Designing an antibody against a glutaredoxin domain

How can an antibody grip a surface where greasy side chains lie among charged groups and polar loops? This site on a glutaredoxin domain-containing protein from Planctomycetota poses that problem: covering nonpolar atoms is generally favorable, but polar atoms stripped of water need new partners.

Target sequence: MNPTGELLVFTQETCPKCDEAKKKLKAAGMEYKEIRVDTIEGRAEFALHISSINTTPAFYYNGAEYRKVEDVLKQRGK

Starting antibody Fv: VH: QVHLQQSGAELLRPGTSVKMSCKASGYNTNIYKMGWTKQRPGHGLEWIGDILPITGKANYNEKFKGKATLTADKSSSTAYMQFSSLTSEDSAIYYCARAIPDPFGLGTFAYWGQGTSVTVSS VL: DIILTQDELSNPVTSGESVSISCRSSKSLLDDNGDKGFNWFLQRPGQSPQLLIYLASKRSSGVSDRFSGSGSGTDFTLEISRVKAEDVGVYYCQQTLELPYTFGGGTKLEIK

Here is the predicted structure of the unmutated complex.
Amino acid sequence: MNPTGELLVFTQETCPKCDEAKKKLKAAGMEYKEIRVDTIEGRAEFALHISSINTTPAFYYNGAEYRKVEDVLKQRGK
Amino acid sequence: QVHLQQSGAELLRPGTSVKMSCKASGYNTNIYKMGWTKQRPGHGLEWIGDILPITGKANYNEKFKGKATLTADKSSSTAYMQFSSLTSEDSAIYYCARAIPDPFGLGTFAYWGQGTSVTVSS
Amino acid sequence: DIILTQDELSNPVTSGESVSISCRSSKSLLDDNGDKGFNWFLQRPGQSPQLLIYLASKRSSGVSDRFSGSGSGTDFTLEISRVKAEDVGVYYCQQTLELPYTFGGGTKLEIK
């Protein structure tokens, strides 16, 4: 089970939008755990948290999945 | 080598229900979505929905909500689809399909069963 | 719902020739990482659909390099070079950008 308050960022190799999202999170001072879906372990973790999003980056934060990093940043501190 | 074996053909009366199965073999199948697609003669292909066996969470085409129910049994690697209140419009071939493991193709179904033919008599 | 439109081929194709199959979308299929929600399938007579191309241009494992996909946004093309008898069937495009996933109406390929 993922701890409350931990941001999971699902990424894959060669993903410019993943790189942009990570830069935005770092600039906002928001910590996250990066999970690579191009590994067996990461694919399993993706399946446990993400049900309707089929692209990377994808975000899991406080029990909800998000497609855009901007929407995750709106949830910070809530 | 992923193989999907679907249950046999069904001949049913209007107003009844049917539950069809799709058994997967091969490597770890519980972390990959199983999708269901309807094909009527002359009407092409319609995506019904998909289910993630490890969580039991399903996505449905709104057109089929209330009509289709997707379930999965992780221990037997078998997915099920139940249709209720059958009409002649439900006469079709129904395919199950398994998501591709390629992380670049997360919404793509590459492995297809042989199809289950459903005929609803008038 | 996103509507995908496929045109009919006007005539059966001569074996060994090349053919192009088009698919047009009612909405741009460009996601944040490009055209990742677009697939091509072949359904041969009496068989289940076979995935040919995903992510608009990536061939599925075991698919001949005679098949190539291209396009972006709303217009997509499947090219088939040196058409063979085994290519006979109906070609379907599919979008997976947003729910519900939808298919085109199909393009039938016949060889004379």
């Amino acid at each position: 089970m993922n701890p409350t308050g931990e941001l999971l960022v699902f990424t894959q190799e060669t993903c410019p939008k993943c790189d942009e999202a990570k830069k935005k999170l770092k600039a906002a001072g928001m910590e996250y755990k990066e999970i690579r879906v191009d590994t067996i372990e990461g694919r399993a973790e993706f399946a446990l948290h993400i049900s309707s999003i089929n692209t990377t980056p994808a975000f899991y934060y406080n029990g909800a999945e998000y497609r855009k990093v901007e929407d995750v940043l709106k949830q910070r501190g809530k | 080598q992923v193989h999907l074996q679907q249950s046999g053909a069904e001949l049913l009366r209007p107003g009844t229900s049917v539950k069809m199965s799709c058994k997967a073999s091969g490597y770890n199948t519980n972390i990959y979505k199983m999708g269901w697609t309807k094909q009527r003669p002359g009407h092409g292909l319609e995506w019904i929905g998909d289910i993630l066996p490890i969580t039991g969470k399903a996505n449905y085409n709104e057109k089929f909500k209330g009509k289709a129910t997707l379930t999965a049994d992780k221990s037997s690697s078998t997915a099920y689809m139940q249709f209720s209140s059958l009409t002649s419009e439900d006469s079709a071939i129904y395919y199950c399909a398994r998501a591709i493991p390629d992380p670049f193709g997360l919404g793509t179904f590459a492995y297809w069963g042989q199809g289950t033919s459903v005929t609803v008599s008038s | 719902d996103i509507i995908l439109t496929q045109d009919e081929l006007s005539n059966p194709v001569t074996s060994g020739e090349s053919v192009s199959i088009s698919c047009r979308s009612s909405k741009s299929l460009l996601d944040d990482n490009g055209d990742k929600g677009f697939n091509w399938f072949l359904q041969r007579p009496g068989q289940s659909p076979q995935l040919l191309i995903y992510l608009a241009s990536k061939r599925s494992s075991g698919v001949s390099d005679r098949f190539s996909g291209s396009g972006s946004g709303t217009d997509f093309t499947l090219e088939i070079s040196r058409v063979k008898a085994e290519d006979v069937g109906v070609y379907y495009c599919q979008q997976t950008l947003e729910l519900p996933y939808t298919f085109g109406g199909g393009t039938k390929l016949e060889i004379k």

Antibody residues carry HC (heavy chain) or LC (light chain), and residues without a prefix belong to the target. Numbering is sequential along each chain. All structures and binding effects here are computed rather than measured, and may be mistaken. Each trial modifies the running best, initially the starting design, and is compared with it.

Trial 1. What happens when LC K36N removes a positive charge from CDR-L1? Prediction: binding stays about the same. Neither lysine nor asparagine makes a lasting contact with the target, which probably explains the indifference. The replacement is not kept.

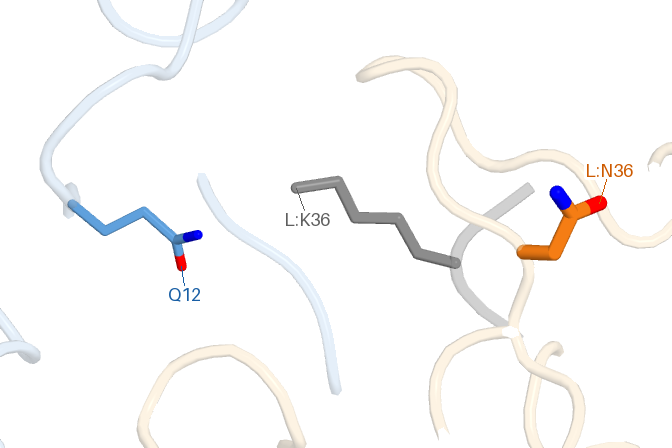
LC K36N and target Gln12, with the old side chain gray, the new one orange and target residues blue. Here and below, any dashes link polar atoms that lie close in one sampled model; the text counts only contacts that most of the models share.

Trial 2. Does it matter if LC N33T trades an amide for a hydroxyl in CDR-L1? Prediction: affinity is essentially unchanged. Threonine still rests against Lys17 but lacks asparagine's hydrogen bond to the Thr56 backbone, so that bond seems dispensable here. LC Asn33 stays.

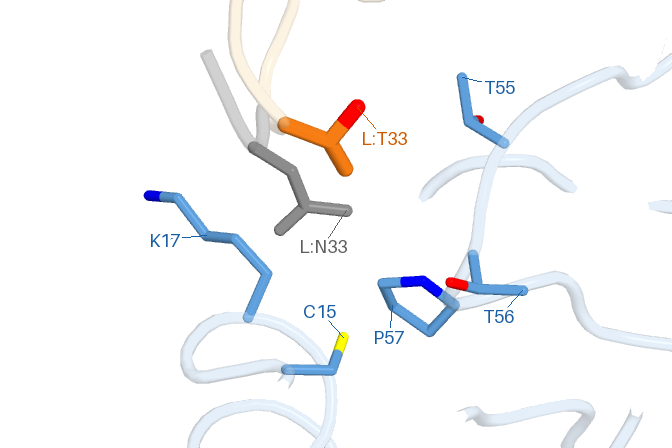
LC N33T with target Cys15, Lys17 and Thr56.

Trial 3. How does HC L106N, a polar replacement in CDR-H3, fare? Prediction: the variant binds more weakly and is dropped. Leucine nestles against Arg43, Phe46, Asn54 and Thr55, whereas the asparagine variant cannot be placed reliably on the target. The two side chains are similar in size, suggesting that leucine's nonpolar character matters.

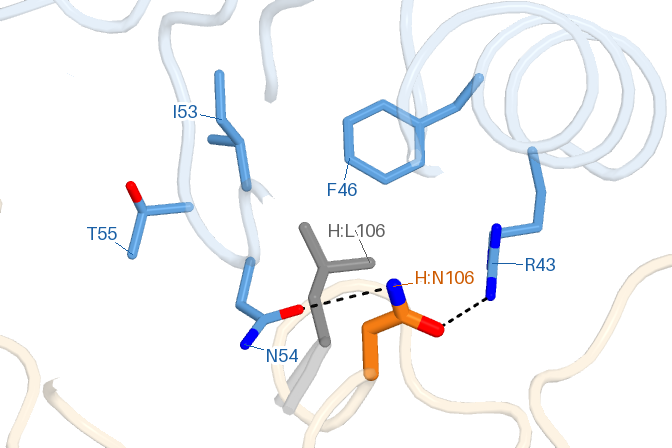
HC L106N with target Arg43, Phe46, Asn54 and Thr55.

Trial 4. What if HC L106Y/G107E brings a ring and an acid to that loop? Prediction: this pair binds more weakly, and neither replacement is kept. HC Gly107 only grazes Asn54, and the variant's binding position is uncertain. Crowding by tyrosine or an awkwardly placed glutamate could each be responsible.

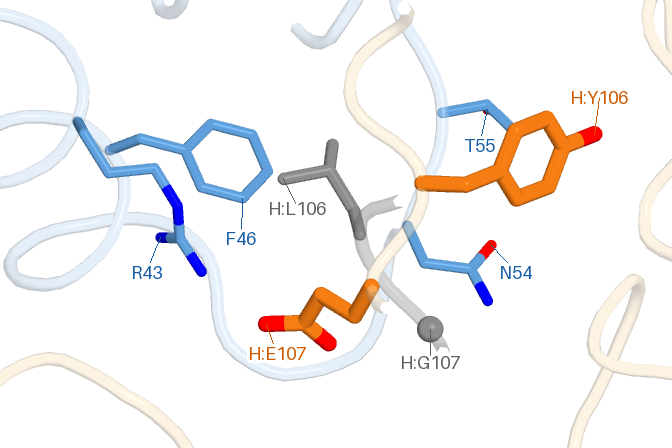
HC L106Y/G107E laid onto the earlier design's pose, with target Arg43, Phe46, Asn54 and Thr55.

Trial 5. What follows when HC Y32N puts a small amide in CDR-H1? Prediction: the antibody binds more weakly, so HC Tyr32 remains. Tyrosine lies against Arg43, and without it no dependable binding arrangement emerges. An aromatic ring offers arginine a broad face that asparagine probably cannot match.

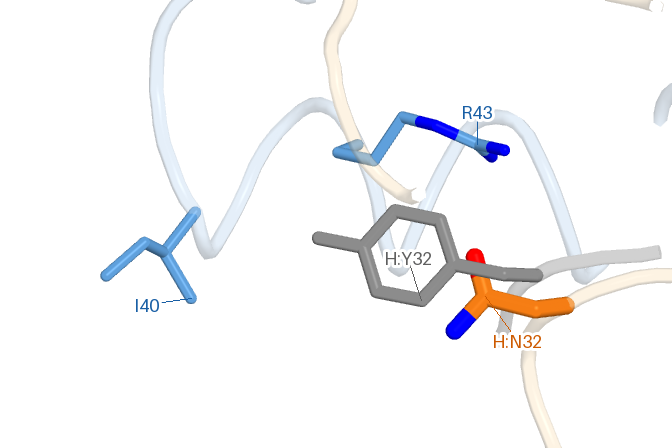
HC Y32N with target Ile40 and Arg43.

Trial 6. How does LC T96H in CDR-L3 affect binding? Prediction: it makes little difference and is not adopted. The backbone of LC Thr96 hydrogen-bonds to Asn54, while histidine leans against that residue instead. One interaction may roughly pay for the other.

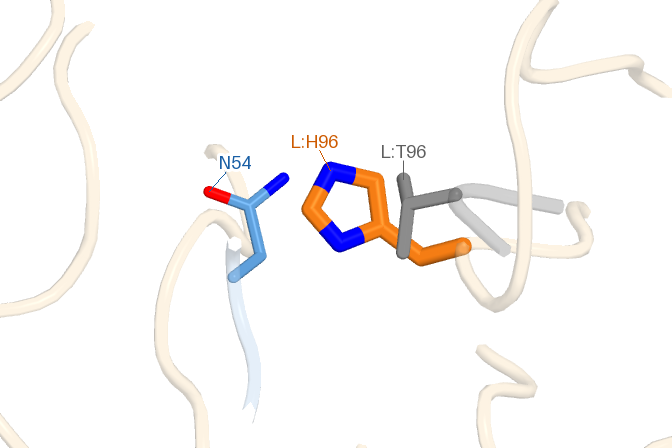
LC T96H with target Asn54.

Trial 7. What comes of HC K33R/P103K, spanning CDR-H1 and CDR-H3? Prediction: the variant binds more weakly and is set aside. In the running best, HC Lys33 hydrogen-bonds to the Ser51 backbone and HC Pro103 sits against Val37 and Asp38. The variant has no trustworthy modelled arrangement, and neither replacement can be singled out.

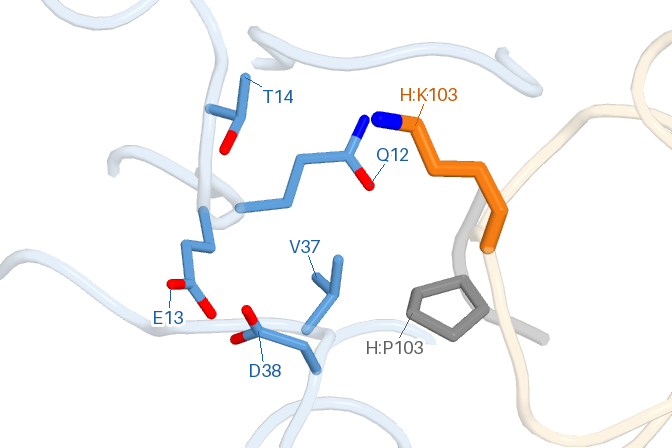
HC P103K with target Gln12, Val37 and Asp38.

Trial 8. What does an aromatic ring do in CDR-H2, through HC L52F? Prediction: the design binds more tightly and becomes the running best. Leucine reaches only Ala47, whereas phenylalanine also meets Phe46 and Ser51. Elsewhere, HC Ile54 gains contact with Ala47, and the HC Ile100 backbone hydrogen-bonds to Arg43. The wider ring plausibly covers this largely nonpolar stretch of helix more fully.

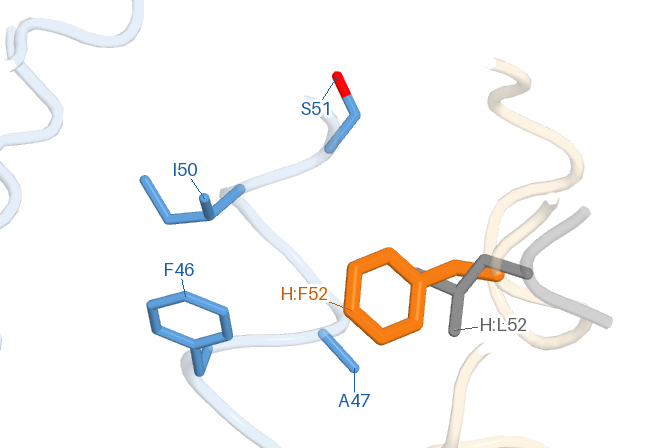
HC L52F with target Phe46, Ala47, Ile50 and Ser51.

Trial 9. How does histidine compare with proline in the CDR-H3 replacement HC P103H? Prediction: they bind about equally, and proline stays. Histidine keeps the contacts with Val37 and Asp38 and also touches Gln12. Reaching an extra residue is apparently not enough in itself.

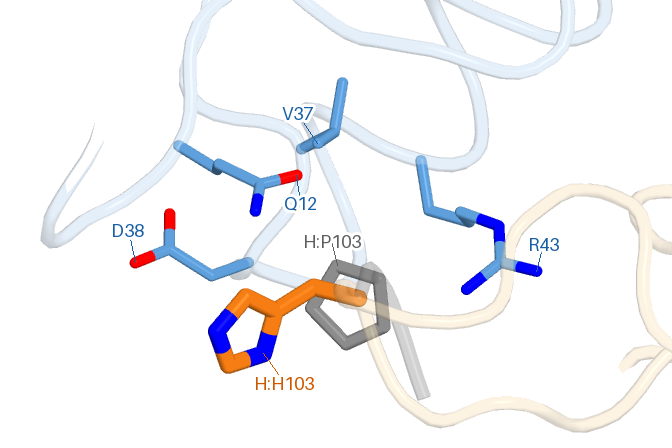
HC P103H with target Gln12, Val37 and Asp38.

Trial 10. What if HC P103S/F104K makes this part of CDR-H3 polar? Prediction: the pair binds far more tightly, giving a new running best. Serine retains proline's contacts with Val37 and Asp38 and hydrogen-bonds to Gln12 through both backbone and side chain. Lysine lies against Gln12, as phenylalanine does, and adds a hydrogen bond to the Thr14 backbone. LC Asn33 also gains contact with Cys15 and Pro16. Polar partners appear to suit this target loop, although the trial does not separate the two replacements.

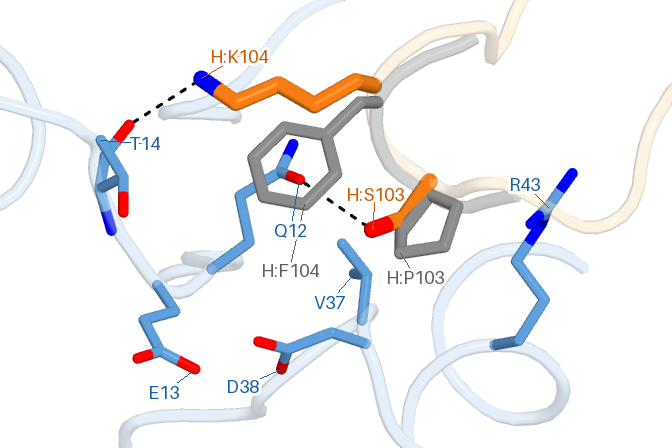
HC P103S/F104K with target Gln12, Thr14, Val37 and Asp38.

Trial 11. How does a branched hydrocarbon fare in CDR-H1, with HC Y32I? Prediction: this variant binds far more weakly and is discarded. Isoleucine still touches Arg43, but HC Leu106 loses contact with Thr55. Together with trial 5, this suggests that tyrosine supplies something beyond greasiness, perhaps a flat face that helps seat the neighboring loop.

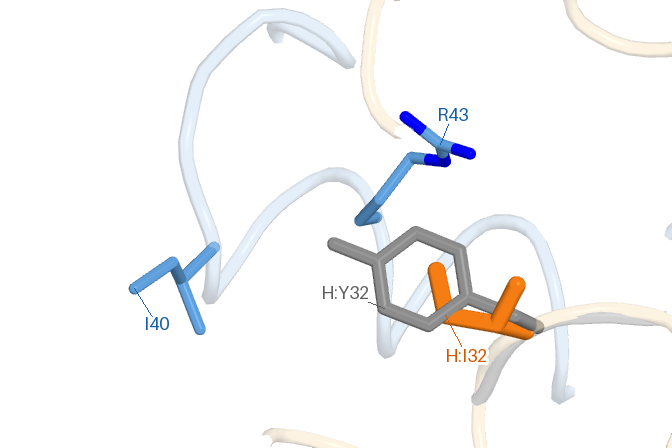
HC Y32I with target Ile40 and Arg43.

Trial 12. What is the effect of neutralizing a CDR-H3 acid with HC D102Q? Prediction: the antibody binds more weakly, so HC Asp102 is retained. Aspartate only brushes Arg43, while the glutamine backbone hydrogen-bonds to it, and the HC Lys104 backbone gains a bond to Gln12. These gains do not explain the result; lost charge attraction to Arg43 might.

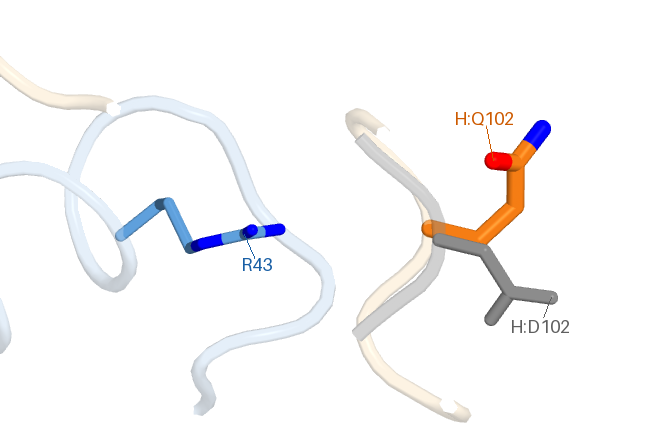
HC D102Q with target Arg43.

Trial 13. What happens when HC S103N/LC L97F alters both CDR3 loops? Prediction: the combination binds far more weakly and is rejected. Asparagine keeps the backbone bond to Gln12 and the Val37 contact, but loses serine's side-chain bond and the Asp38 contact. LC Leu97 skims Asn54, whereas phenylalanine skims Arg67. Either replacement, or both, could carry the cost.

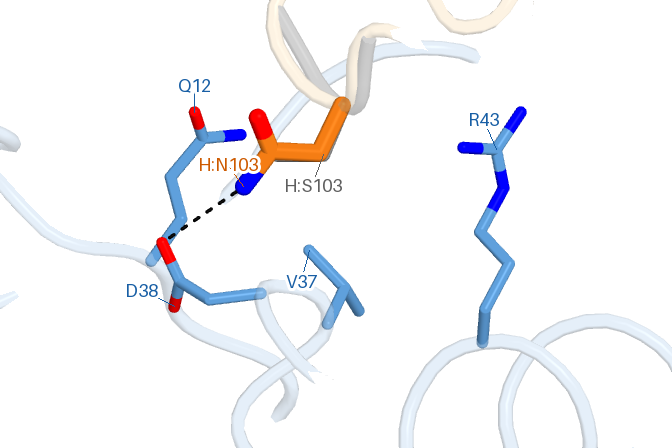
HC S103N with target Gln12, Val37 and Asp38.

Trial 14. Where does HC I31Q/P101Y, in CDR-H1 and CDR-H3, lead? Prediction: it binds far more weakly than the running best, which stands. Isoleucine fits against Arg43 and Ala44, while glutamine scarcely reaches Ile40 and Arg43. Tyrosine exchanges proline's backbone hydrogen bond to Arg43 for a bond to the Asp38 backbone. Both may loosen the hold on the helix, in unknown shares.

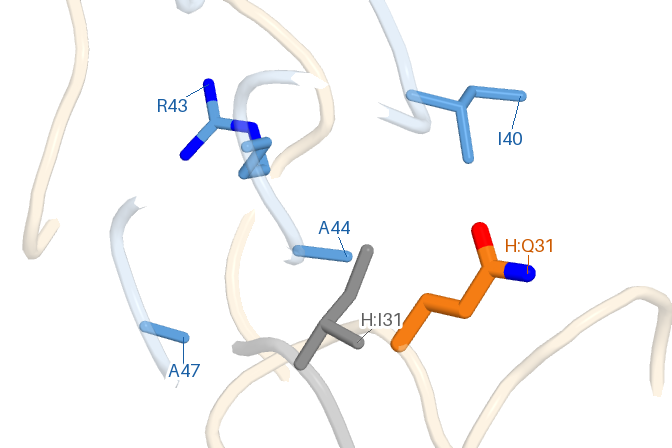
HC I31Q with target Ile40, Arg43 and Ala44.

Trial 15. Does it matter if HC T55S removes a methyl group from CDR-H2? Prediction: the variant binds more tightly and takes over as the running best. Serine preserves the Leu48 contact and adds a hydrogen bond to the Ala47 backbone, perhaps because its hydroxyl can turn more freely. HC Lys57 gains contact with Leu48 and His49, while Ser51 loses its contact with HC Phe52 and its backbone bond to HC Asn59.

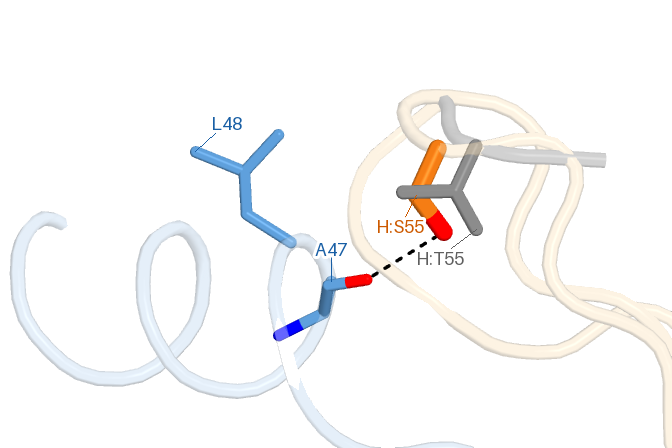
HC T55S with target Ala47 and Leu48.

Trial 16. What does LC L99H do in CDR-L3? Prediction: binding hardly changes, and leucine stays. Histidine settles against Ser52, which leucine only grazes. HC Asn59 regains its bond to the Ser51 backbone, but HC Lys57 leaves Leu48, so gains and losses may cancel.

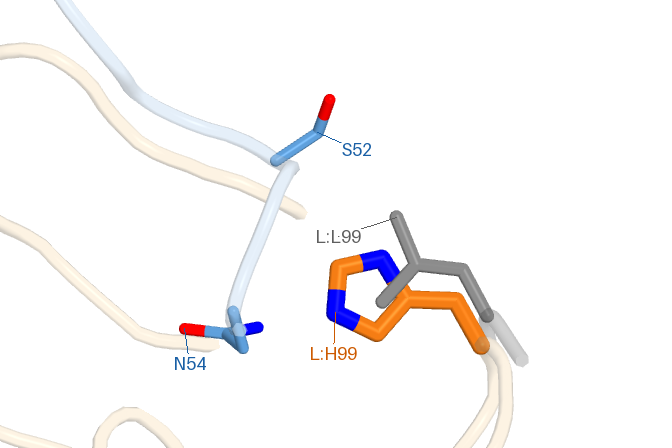
LC L99H with target Ser52 and Asn54.

Trial 17. What if HC S103Y mounts this CDR-H3 hydroxyl on a ring? Prediction: the design binds more weakly and is not kept. Tyrosine touches Gln12, Val37 and Asp38 but lacks serine's hydrogen bonds to Gln12. The bonds from HC Lys104 to Thr14 and LC Thr96 to Asn54 also disappear. New contacts elsewhere, with Ile40, Ser51 and Asn54, apparently fail to compensate.

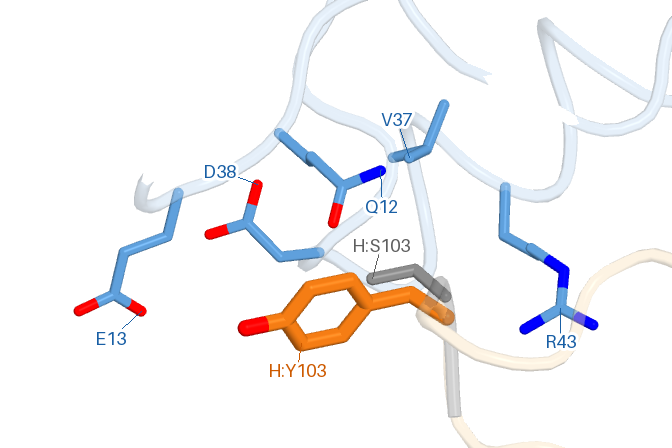
HC S103Y with target Gln12, Val37 and Asp38.

Trial 18. How does HC F52Y/S103P fare, adding a hydroxyl in CDR-H2 and restoring proline in CDR-H3? Prediction: affinity is about level, leaving the running best in place. Tyrosine keeps phenylalanine's contacts with Phe46, Ala47 and Ile50 and adds Ser51, whose backbone again bonds to HC Asn59. Proline loses only serine's side-chain bond to Gln12. That bond may be dispensable, or the tyrosine may offset its loss.

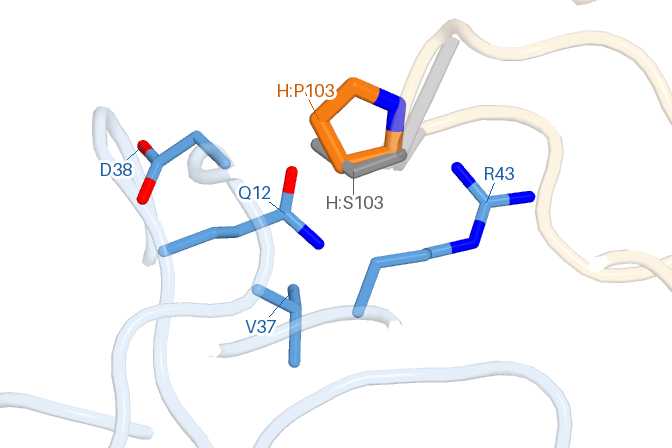
HC S103P with target Gln12, Val37 and Asp38.

The best design overall comes from trial 15 and carries HC L52F/T55S/P103S/F104K. It is predicted to bind far more tightly than the start, with a confidently modelled interface.

Final sequence: VH: QVHLQQSGAELLRPGTSVKMSCKASGYNTNIYKMGWTKQRPGHGLEWIGDIFPISGKANYNEKFKGKATLTADKSSSTAYMQFSSLTSEDSAIYYCARAIPDSKGLGTFAYWGQGTSVTVSS VL: DIILTQDELSNPVTSGESVSISCRSSKSLLDDNGDKGFNWFLQRPGQSPQLLIYLASKRSSGVSDRFSGSGSGTDFTLEISRVKAEDVGVYYCQQTLELPYTFGGGTKLEIK

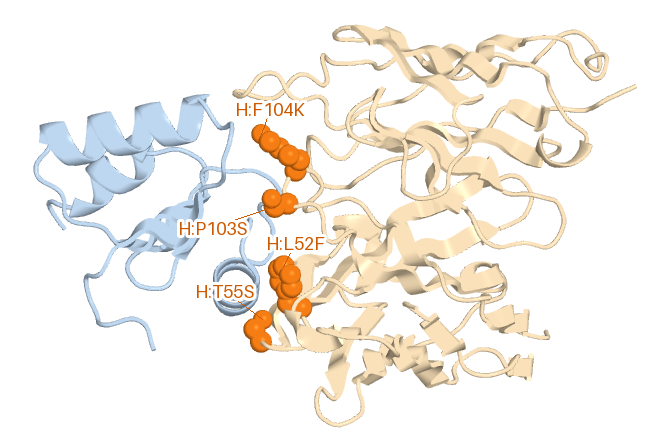
The whole final complex, with the target pale blue, the antibody pale orange and side chains that differ from the start as orange spheres.

What does this target want from a binder? Along its helix from Arg43 to Leu48, the predictions favor nonpolar and aromatic side chains: HC Ile31 and HC Tyr32 against Arg43, HC Leu106 beside Phe46, and a ring at HC 52 over Phe46 and Ala47. Small, polar HC Ser55 complements them by bonding to the helix backbone, and acidic HC Asp102 is preferred to glutamine near Arg43.

At the loop around Gln12 and Thr14, they favor the hydrogen-bonding pair HC Ser103 and HC Lys104, although HC Pro103 serves about equally alongside HC Tyr52. The light chain contacts Lys17 and Asn54, but its single replacements change predicted binding little. The predictions argue against removing the ring at HC 32, making HC 106 polar or placing tyrosine at HC 103, and against assuming that added contacts mean tighter binding.